A nanobody against a Ralstonia tail fiber assembly protein

The target is a tail fiber assembly protein from Ralstonia pseudosolanacearum.

Target sequence: MMTVEHLAYVLAQAYPTLARGRDYWVSHPVDSTTLEQIGPPWIPVWLPADPPKPTDDDIARLCSLHCEAATRHVLGTEMRAKRDALLAEADRLVLKAEDAEDPDQLTAARRYRKALRDLPQQAGFPDAVEWPAMPASLTV

Starting nanobody, numbered sequentially: EVQLVESGGGQVETGGSLRLSCQASGSKEKVKYRAWFRQRPGKEREFVATIDEVGGKITYGSSVKGRFTISRDNAKSTVYLQMNSLKPEDTAVYYCYAEYPSGTSWGQGTQVTVSS

In silico complex, binder last:
């Protein structure tokens, strides 16, 4: 299912002189009770007269044209968000190892944190991410 | 042209509630969408919520989802914004926006102030 971020990326490619949050907005409809997404993303407001607001057909064509790049961009954003959550834990593990004055734990924690920091530099990022494993000595 | 008149703004304490109204008049054109935007002091205009006047589609900005509820009364050509669990960060001028076949309209805005 296409997401708000997918459509936002596509519009940024198609309209490089316009800015999301200034010239136009991108959102999705929700159920009034559950607040879950119930339909594809759309453009609630488009302020410029020129270029005119893209029609539904224009949006479909632009999304098709930019599909691979938009999918990769959204996946990269998701992988970075998952990495950032693990980085927060890794930072705590480094501090814990420093406080314990345990050089083996500190080396292991720093290596894990560095692998997380470098994750977007992997050749397979974002399509085939290799997640570093938390060292067993840090799980206790 | 569609004329939009907001009402219901005011001052309220943190945790309180307010209900804004936006009444449409002045044109026989069917409004397609009505929306609420806000402009916080020193910030750019921010999207708050929309409602599709035909299909009942509802959309919320992430900062208000779960706290604010948009609704409509077709007989009165009025759209409401129920604002619950208000925070000082919700202090802003709230604007009604309408899109219709021949154009768009903005209301004059109504001030909402949330005190600590």
């Amino acid at each position: 299912m296409m997401t708000v971020e997918h459509l936002a990326y596509v519009l940024a490619q198609a309209y490089p002189t316009l800015a999301r949050g200034r010239d136009y907005w991108v959102s999705h409809p929700v159920d009034s009770t559950t607040l879950e997404q119930i339909g594809p993303p759309w453009i609630p407001v488009w302020l410029p007269a020129d270029p005119p607001k893209p029609t539904d057909d224009d949006i479909a064509r632009l999304c098709s044209l930019h599909c691979e790049a938009a999918t990769r961009h959204v996946l990269g954003t998701e992988m970075r968000a998952k990495r950032d959550a693990l980085l927060a834990e890794a930072d705590r593990l480094v501090l814990k190892a420093e406080d314990a004055e345990d050089p083996d734990q500190l080396t292991a924690a720093r290596r894990y944190r560095k692998a997380l920091r470098d994750l977007p530099q992997q050749a397979g990022f974002p399509d085939a991410v290799e997640w570093p494993a938390m060292p067993a000595s840090l799980t206790v | 042209e569609v004329q939009l008149v907001e009402s219901g703004g005011g001052q309220v304490e943190t945790g309180g509630s307010l209900r804004l109204s936006c009444q449409a008049s002045g044109s026989k054109e069917k409004v397609k969408y009505r929306a609420w935007f806000r402009q916080r002091p020193g910030k750019e205009r921010e999207f708050v919520a929309t409602i599709d006047e035909v299909g009942g589609k509802i959309t919320y900005g992430s900062s208000v989802k779960g706290r604010f509820t948009i609704s409509r009364d077709n007989a009165k050509s009025t759209v409401y914004l129920q604002m619950n669990s208000l925070k000082p960060e919700d202090t802003a001028v709230y604007y009604c926006y309408a899109e219709y076949p021949s154009g768009t309209s903005w209301g004059q805005g109504t001030q909402v102030t949330v005190s600590s």

All structures and binding effects described here are computed, and none has been measured experimentally.

In the I58V mutant, valine replaces the binder's Ile58, a CDR2 residue that makes a backbone-to-backbone hydrogen bond with target Val30 and rests against Val30 and Ser32. The mutant is predicted to bind worse, and the parent sequence stands. Valine keeps the hydrogen bond but not the packing, and the binder's Thr59 loses its bond to the backbone of target His28. The shorter side chain may seat this stretch less well.

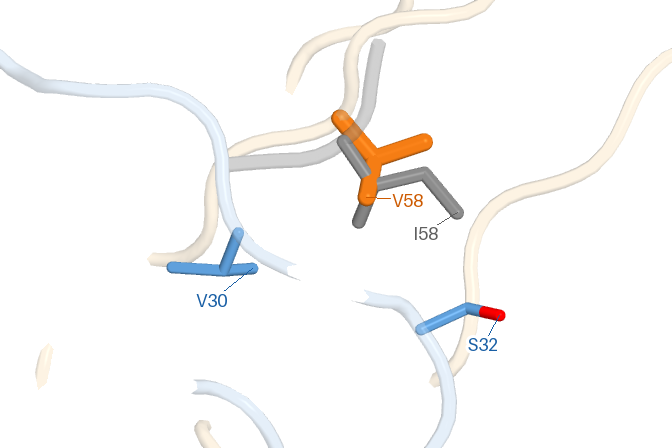
I58V beside target Val30 and Ser32, with the old side chain gray, the new one orange and target residues blue. Here and below, any dashes link polar atoms that lie close in one sampled model; the discussion ignores those that don't recur across predictions.

K57S and Y97S together replace CDR2 Lys57, which lies against target Pro29, and CDR3 Tyr97, which covers target Val45. This mutant ranks far worse and is dropped. It has no reliable modelled position on the target. Serine is probably too small to cover these nonpolar residues, though either replacement could be responsible.

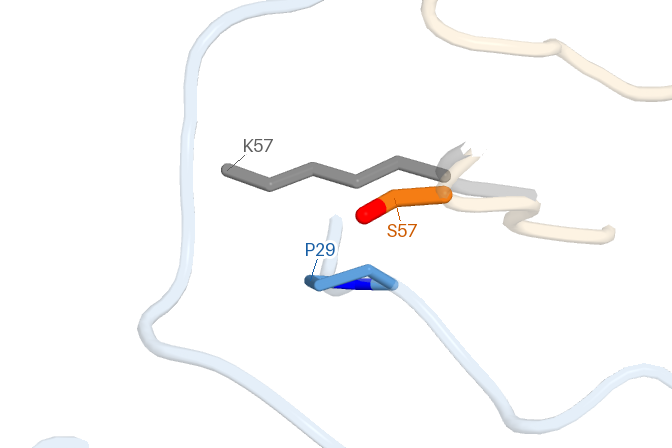
K57S near target Pro29, overlaid on the parent's pose.

The pair Y97M and T104Q alters CDR3, where Tyr97 contacts target Val45 and Thr104 has no lasting partner. The combination is predicted to be beneficial and becomes the parent sequence. Met97 only grazes target Val45 and Leu47, but Gln104 hydrogen-bonds to the backbone of target Trp46 and leans on Leu47. Meanwhile binder Thr59 trades its contacts with target Ser27 and His28 for Pro44, and binder Thr50 leaves target Trp42. The reach of the glutamine amide plausibly explains the gain, although neither replacement is tested alone.

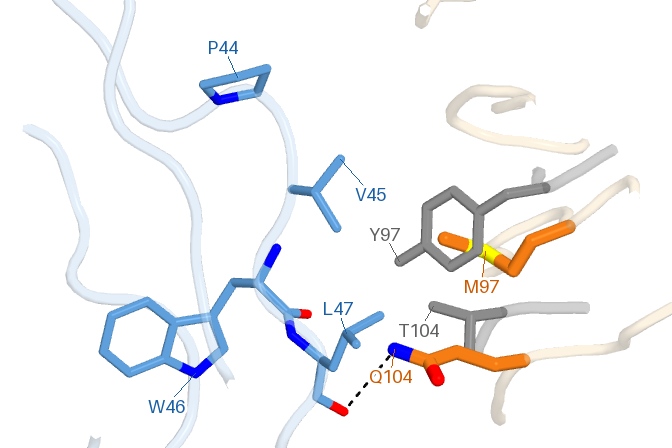
Y97M and T104Q with target Pro44, Val45, Trp46 and Leu47.

T59K puts lysine in place of CDR2 Thr59, which hydrogen-bonds to target Trp42 and sits against Pro44. The replacement is expected to hurt greatly and is not kept. No convincing complex emerges, perhaps because a long, charged chain cannot fit where the small threonine lies.

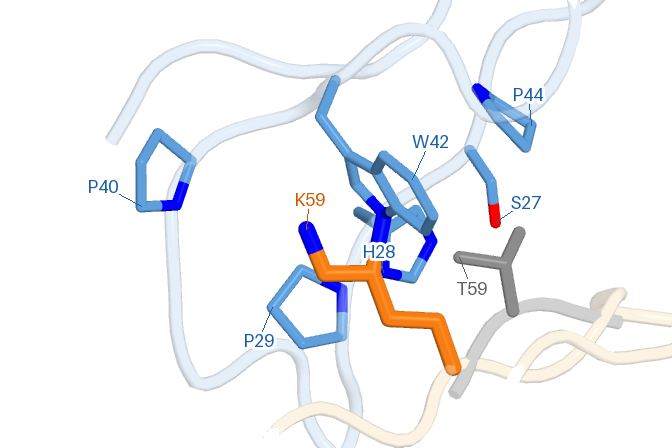
T59K among target Ser27, His28, Pro29, Pro40, Trp42 and Pro44.

T59L offers leucine to the same site, between target Trp42 and Pro44. It too ranks far worse than the parent sequence, with no dependable binding arrangement. Leucine is uncharged, so charge alone is unlikely to be the difficulty; like lysine, it is larger than threonine and lacks the hydroxyl.

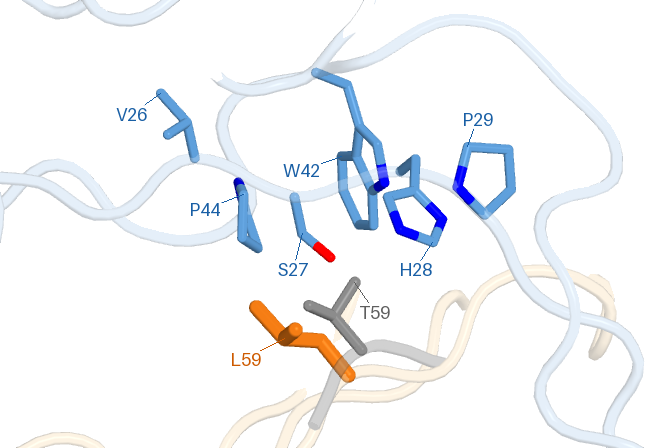
T59L among target Val26, Ser27, His28, Pro29, Trp42 and Pro44.

Another mutant combines T59I, at the threonine bonded to target Trp42, with M97V, at the methionine brushing target Val45 and Leu47. Much worse binding is predicted, and the parent is retained. The placement of the binder becomes uncertain. Isoleucine shares threonine's branched shape, which hints that branching is not enough, but Val97 may also contribute.

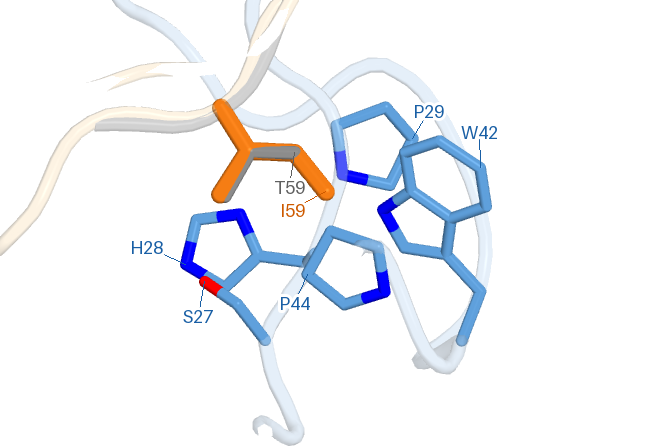
T59I overlaid on the parent's pose, near target Ser27, His28, Pro29, Trp42 and Pro44.

I58T and T59N change adjacent residues: Ile58, which pairs with the backbone of target Val30 and touches Ser32, and Thr59, the partner of target Trp42 and Pro44. The pair is predicted to be strongly deleterious and is set aside. The model settles on no clear complex. Asparagine can form hydrogen bonds, but possibly not with the geometry needed here, and position 58 loses nonpolar surface at the same time.

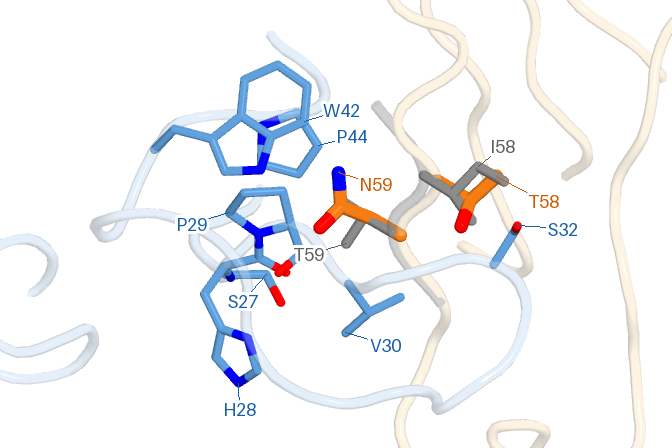
T59N and I58T overlaid on the parent's pose, along target Ser27 to Val30, Ser32, Trp42 and Pro44.

I58V with T59F replaces the same two residues, which face target Val30 and Ser32 and target Trp42 and Pro44, respectively. This mutant ranks far below the parent sequence and is discarded. Its docking is again unresolved. Crowding by the phenyl ring is a likely cause, since I58V alone still allowed a defined complex in the starting design.

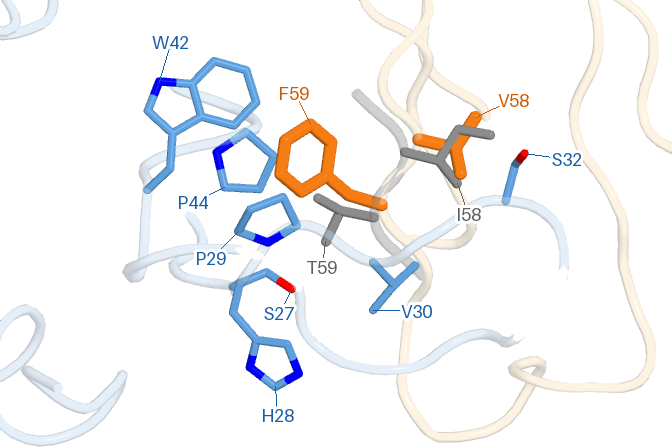
T59F and I58V with target Ser27 to Val30, Ser32, Trp42 and Pro44.

I58V is now made alone in the parent carrying Met97 and Gln104, where Ile58 bonds to target Val30 and contacts Ser32. It is predicted to bind worse, so isoleucine stays. Valine holds the backbone bond and this time touches both Val30 and Ser32, while binder Lys57 gains target Ile38 and binder Lys65 loses target Leu35. These contacts do not readily explain the decline, but valine is disfavored in both backgrounds.

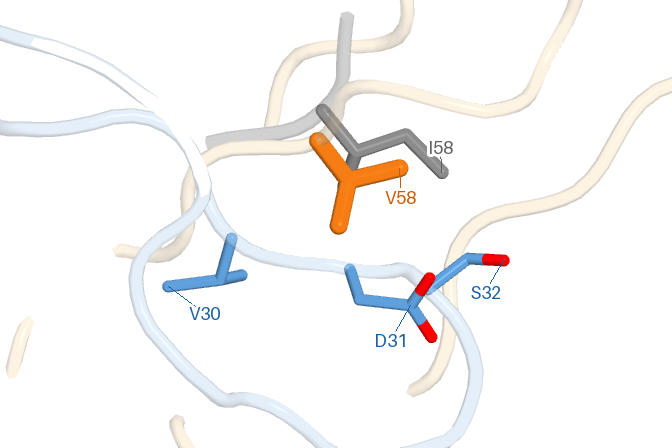
I58V beside target Val30, Asp31 and Ser32.

T50P introduces proline at CDR2 Thr50, which lies just within reach of target Pro44 and Val45. The replacement is expected to hurt severely and is rejected. No trustworthy complex is found. With so little direct contact to lose, the cause may be internal: proline removes a backbone NH and could distort the strand leading into CDR2.

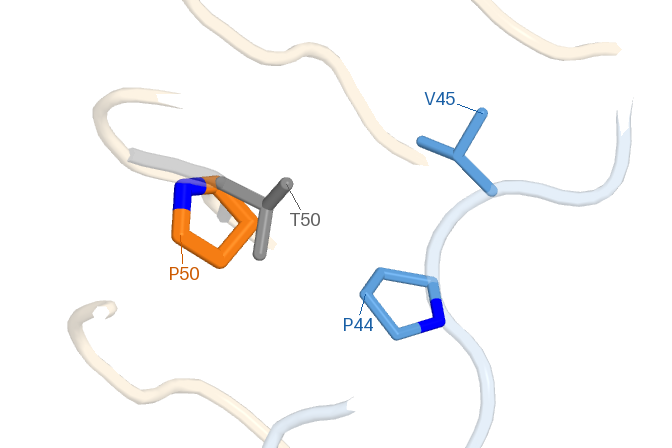
T50P near target Pro44 and Val45.

Y33I and K57W replace CDR1 Tyr33, which in this parent rests on target Val45, and Lys57, which lies along target Pro29 and Trp42. The mutant is predicted to bind better, and both replacements are carried forward. Ile33 now meets target Trp42, and Trp57 spans Pro29, Pro40 and Trp42. Binder Asp52, Thr50 and Thr59 also pick up contacts with target Trp42, Pro44 and Ser27, respectively. A broad indole suits proline rings and aromatic neighbors, so Trp57 is a plausible contributor, but its effect cannot be separated from that of Ile33.

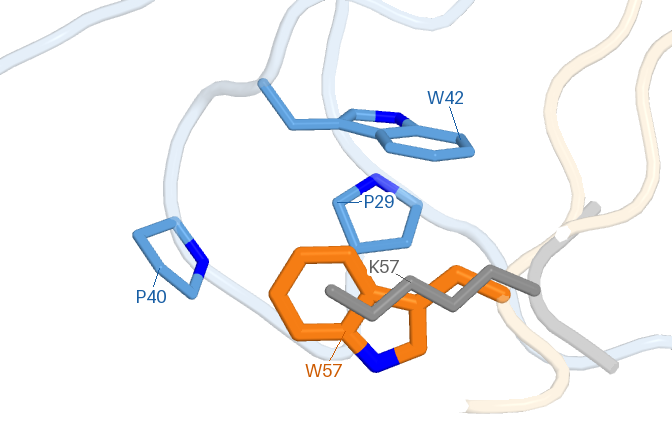
K57W with target Pro29, Pro40 and Trp42.

T50S is paired with Q104E. In the new parent, Thr50 is packed against target Trp42 and Pro44, and Gln104 bonds to the backbone of target Trp46. The pair ranks worse and is not adopted. Ser50, lacking a methyl group, hardly reaches its partners, and Glu104 lies on target Leu47 without the hydrogen bond. Binder Thr59 loses its bond to target His28 and its packing on Trp42, although binder Met97 gains target Val45. Glutamate cannot donate to a backbone carbonyl as glutamine can, which may account for part of the loss.

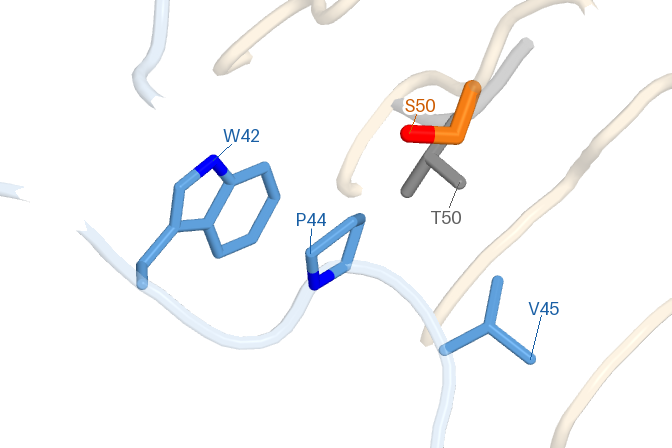
T50S beside target Trp42, Pro44 and Val45.

T50N and Q104G again replace the threonine on target Trp42 and Pro44 and the glutamine bonded to target Trp46. The predicted effect is highly deleterious, leaving the parent sequence unchanged. The binder cannot be placed with any assurance. Glycine has no side chain to reach Trp46, and asparagine may be too polar for the surface facing position 50; their shares are unknown.

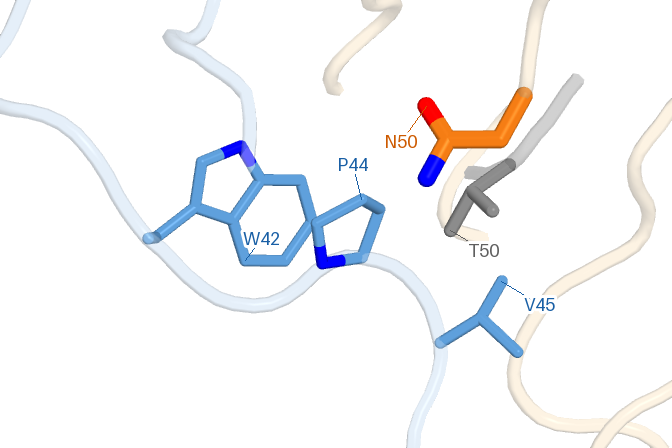
T50N beside target Trp42, Pro44 and Val45.

I58F and Q104P replace residues whose steady contacts in this parent are hydrogen bonds to the target backbone, Ile58 with Val30 and Gln104 with Trp46. Worse binding is predicted, and neither is retained. Phe58 preserves its bond and touches target Ser32, whereas Pro104 contacts target Leu47 but gives up the bond to Trp46. That loss recurs from the Q104E mutant and may matter, though phenylalanine could also be at fault.

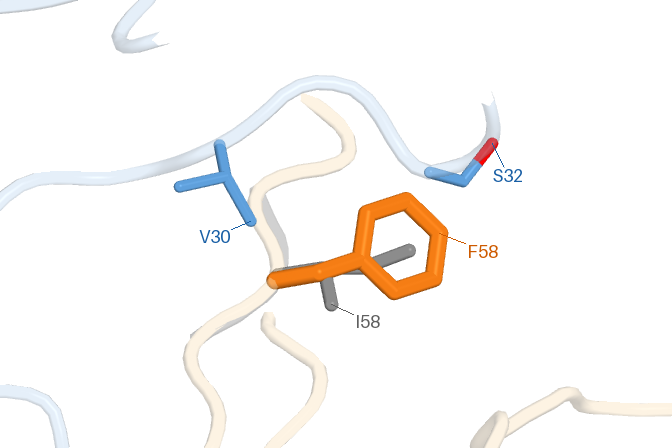
I58F beside target Val30 and Ser32.

I58L substitutes an isomer for Ile58, which holds the target through its backbone bond to Val30. The replacement is expected to help and is kept. Leu58 retains the bond and packs against target Val30 and Ser32, and binder Met97 gains contact with target Val45. Because valine can touch the same residues yet ranks worse, the advantage probably lies in the finer fit of leucine, which branches farther from the backbone.

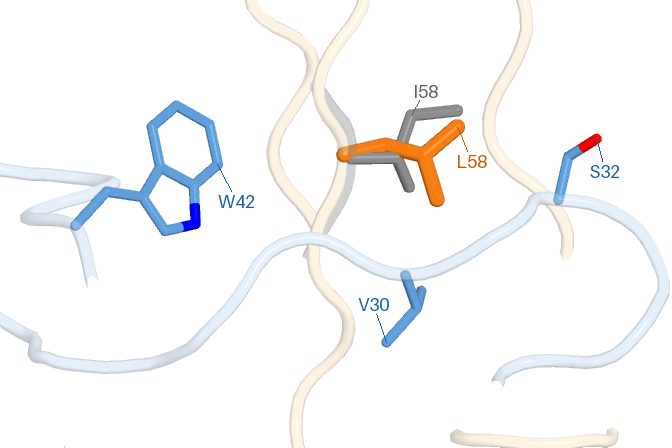
I58L with target Val30, Ser32 and Trp42.

The best design carries Y33I, K57W, I58L, Y97M and T104Q. It ranks far better than the starting nanobody, and its predicted interface is of moderate confidence.

Final sequence: EVQLVESGGGQVETGGSLRLSCQASGSKEKVKIRAWFRQRPGKEREFVATIDEVGGWLTYGSSVKGRFTISRDNAKSTVYLQMNSLKPEDTAVYYCMAEYPSGQSWGQGTQVTVSS

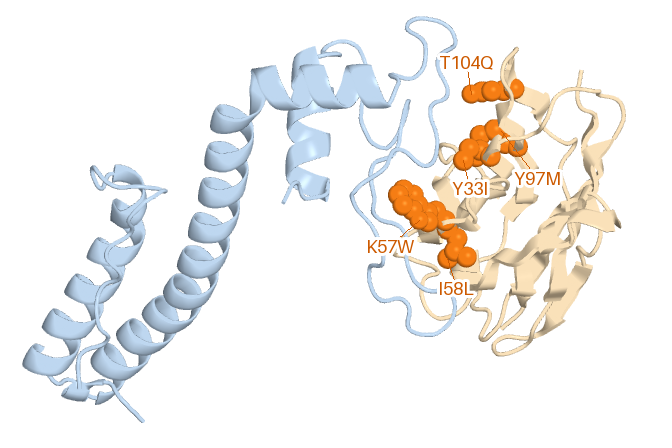
The final complex, with the target pale blue, the binder pale orange and side chains that differ from the start as orange spheres.

The predictions favor a binder that covers the target's exposed nonpolar loop residues and hydrogen-bonds to their backbone. In CDR2, this means leucine at 58 against target Val30 and Ser32, and a small hydroxyl-bearing threonine at 59 bonded to target His28 and Trp42. Around target Trp42 and the nearby prolines, they favor Thr50 and the combination of aliphatic Ile33 with aromatic Trp57. In CDR3, they favor Met97 on target Val45 together with a long hydrogen-bond donor, Gln104, reaching target Trp46.

Other modelled contacts come from positions never varied. Binder Phe37 and Phe47 cover target Trp25 and Val45, binder Tyr60 and Lys65 meet target Leu35, binder Trp106 rests on target Leu47, and binder Glu99 forms a salt bridge with target Lys53.

The predictions argue most clearly against larger side chains at binder position 59, proline at 50 and valine at 58. With less certainty, since the replacements come in pairs, they also disfavor serine at 57 and 97, serine or asparagine at 50, and loss of the amide at 104.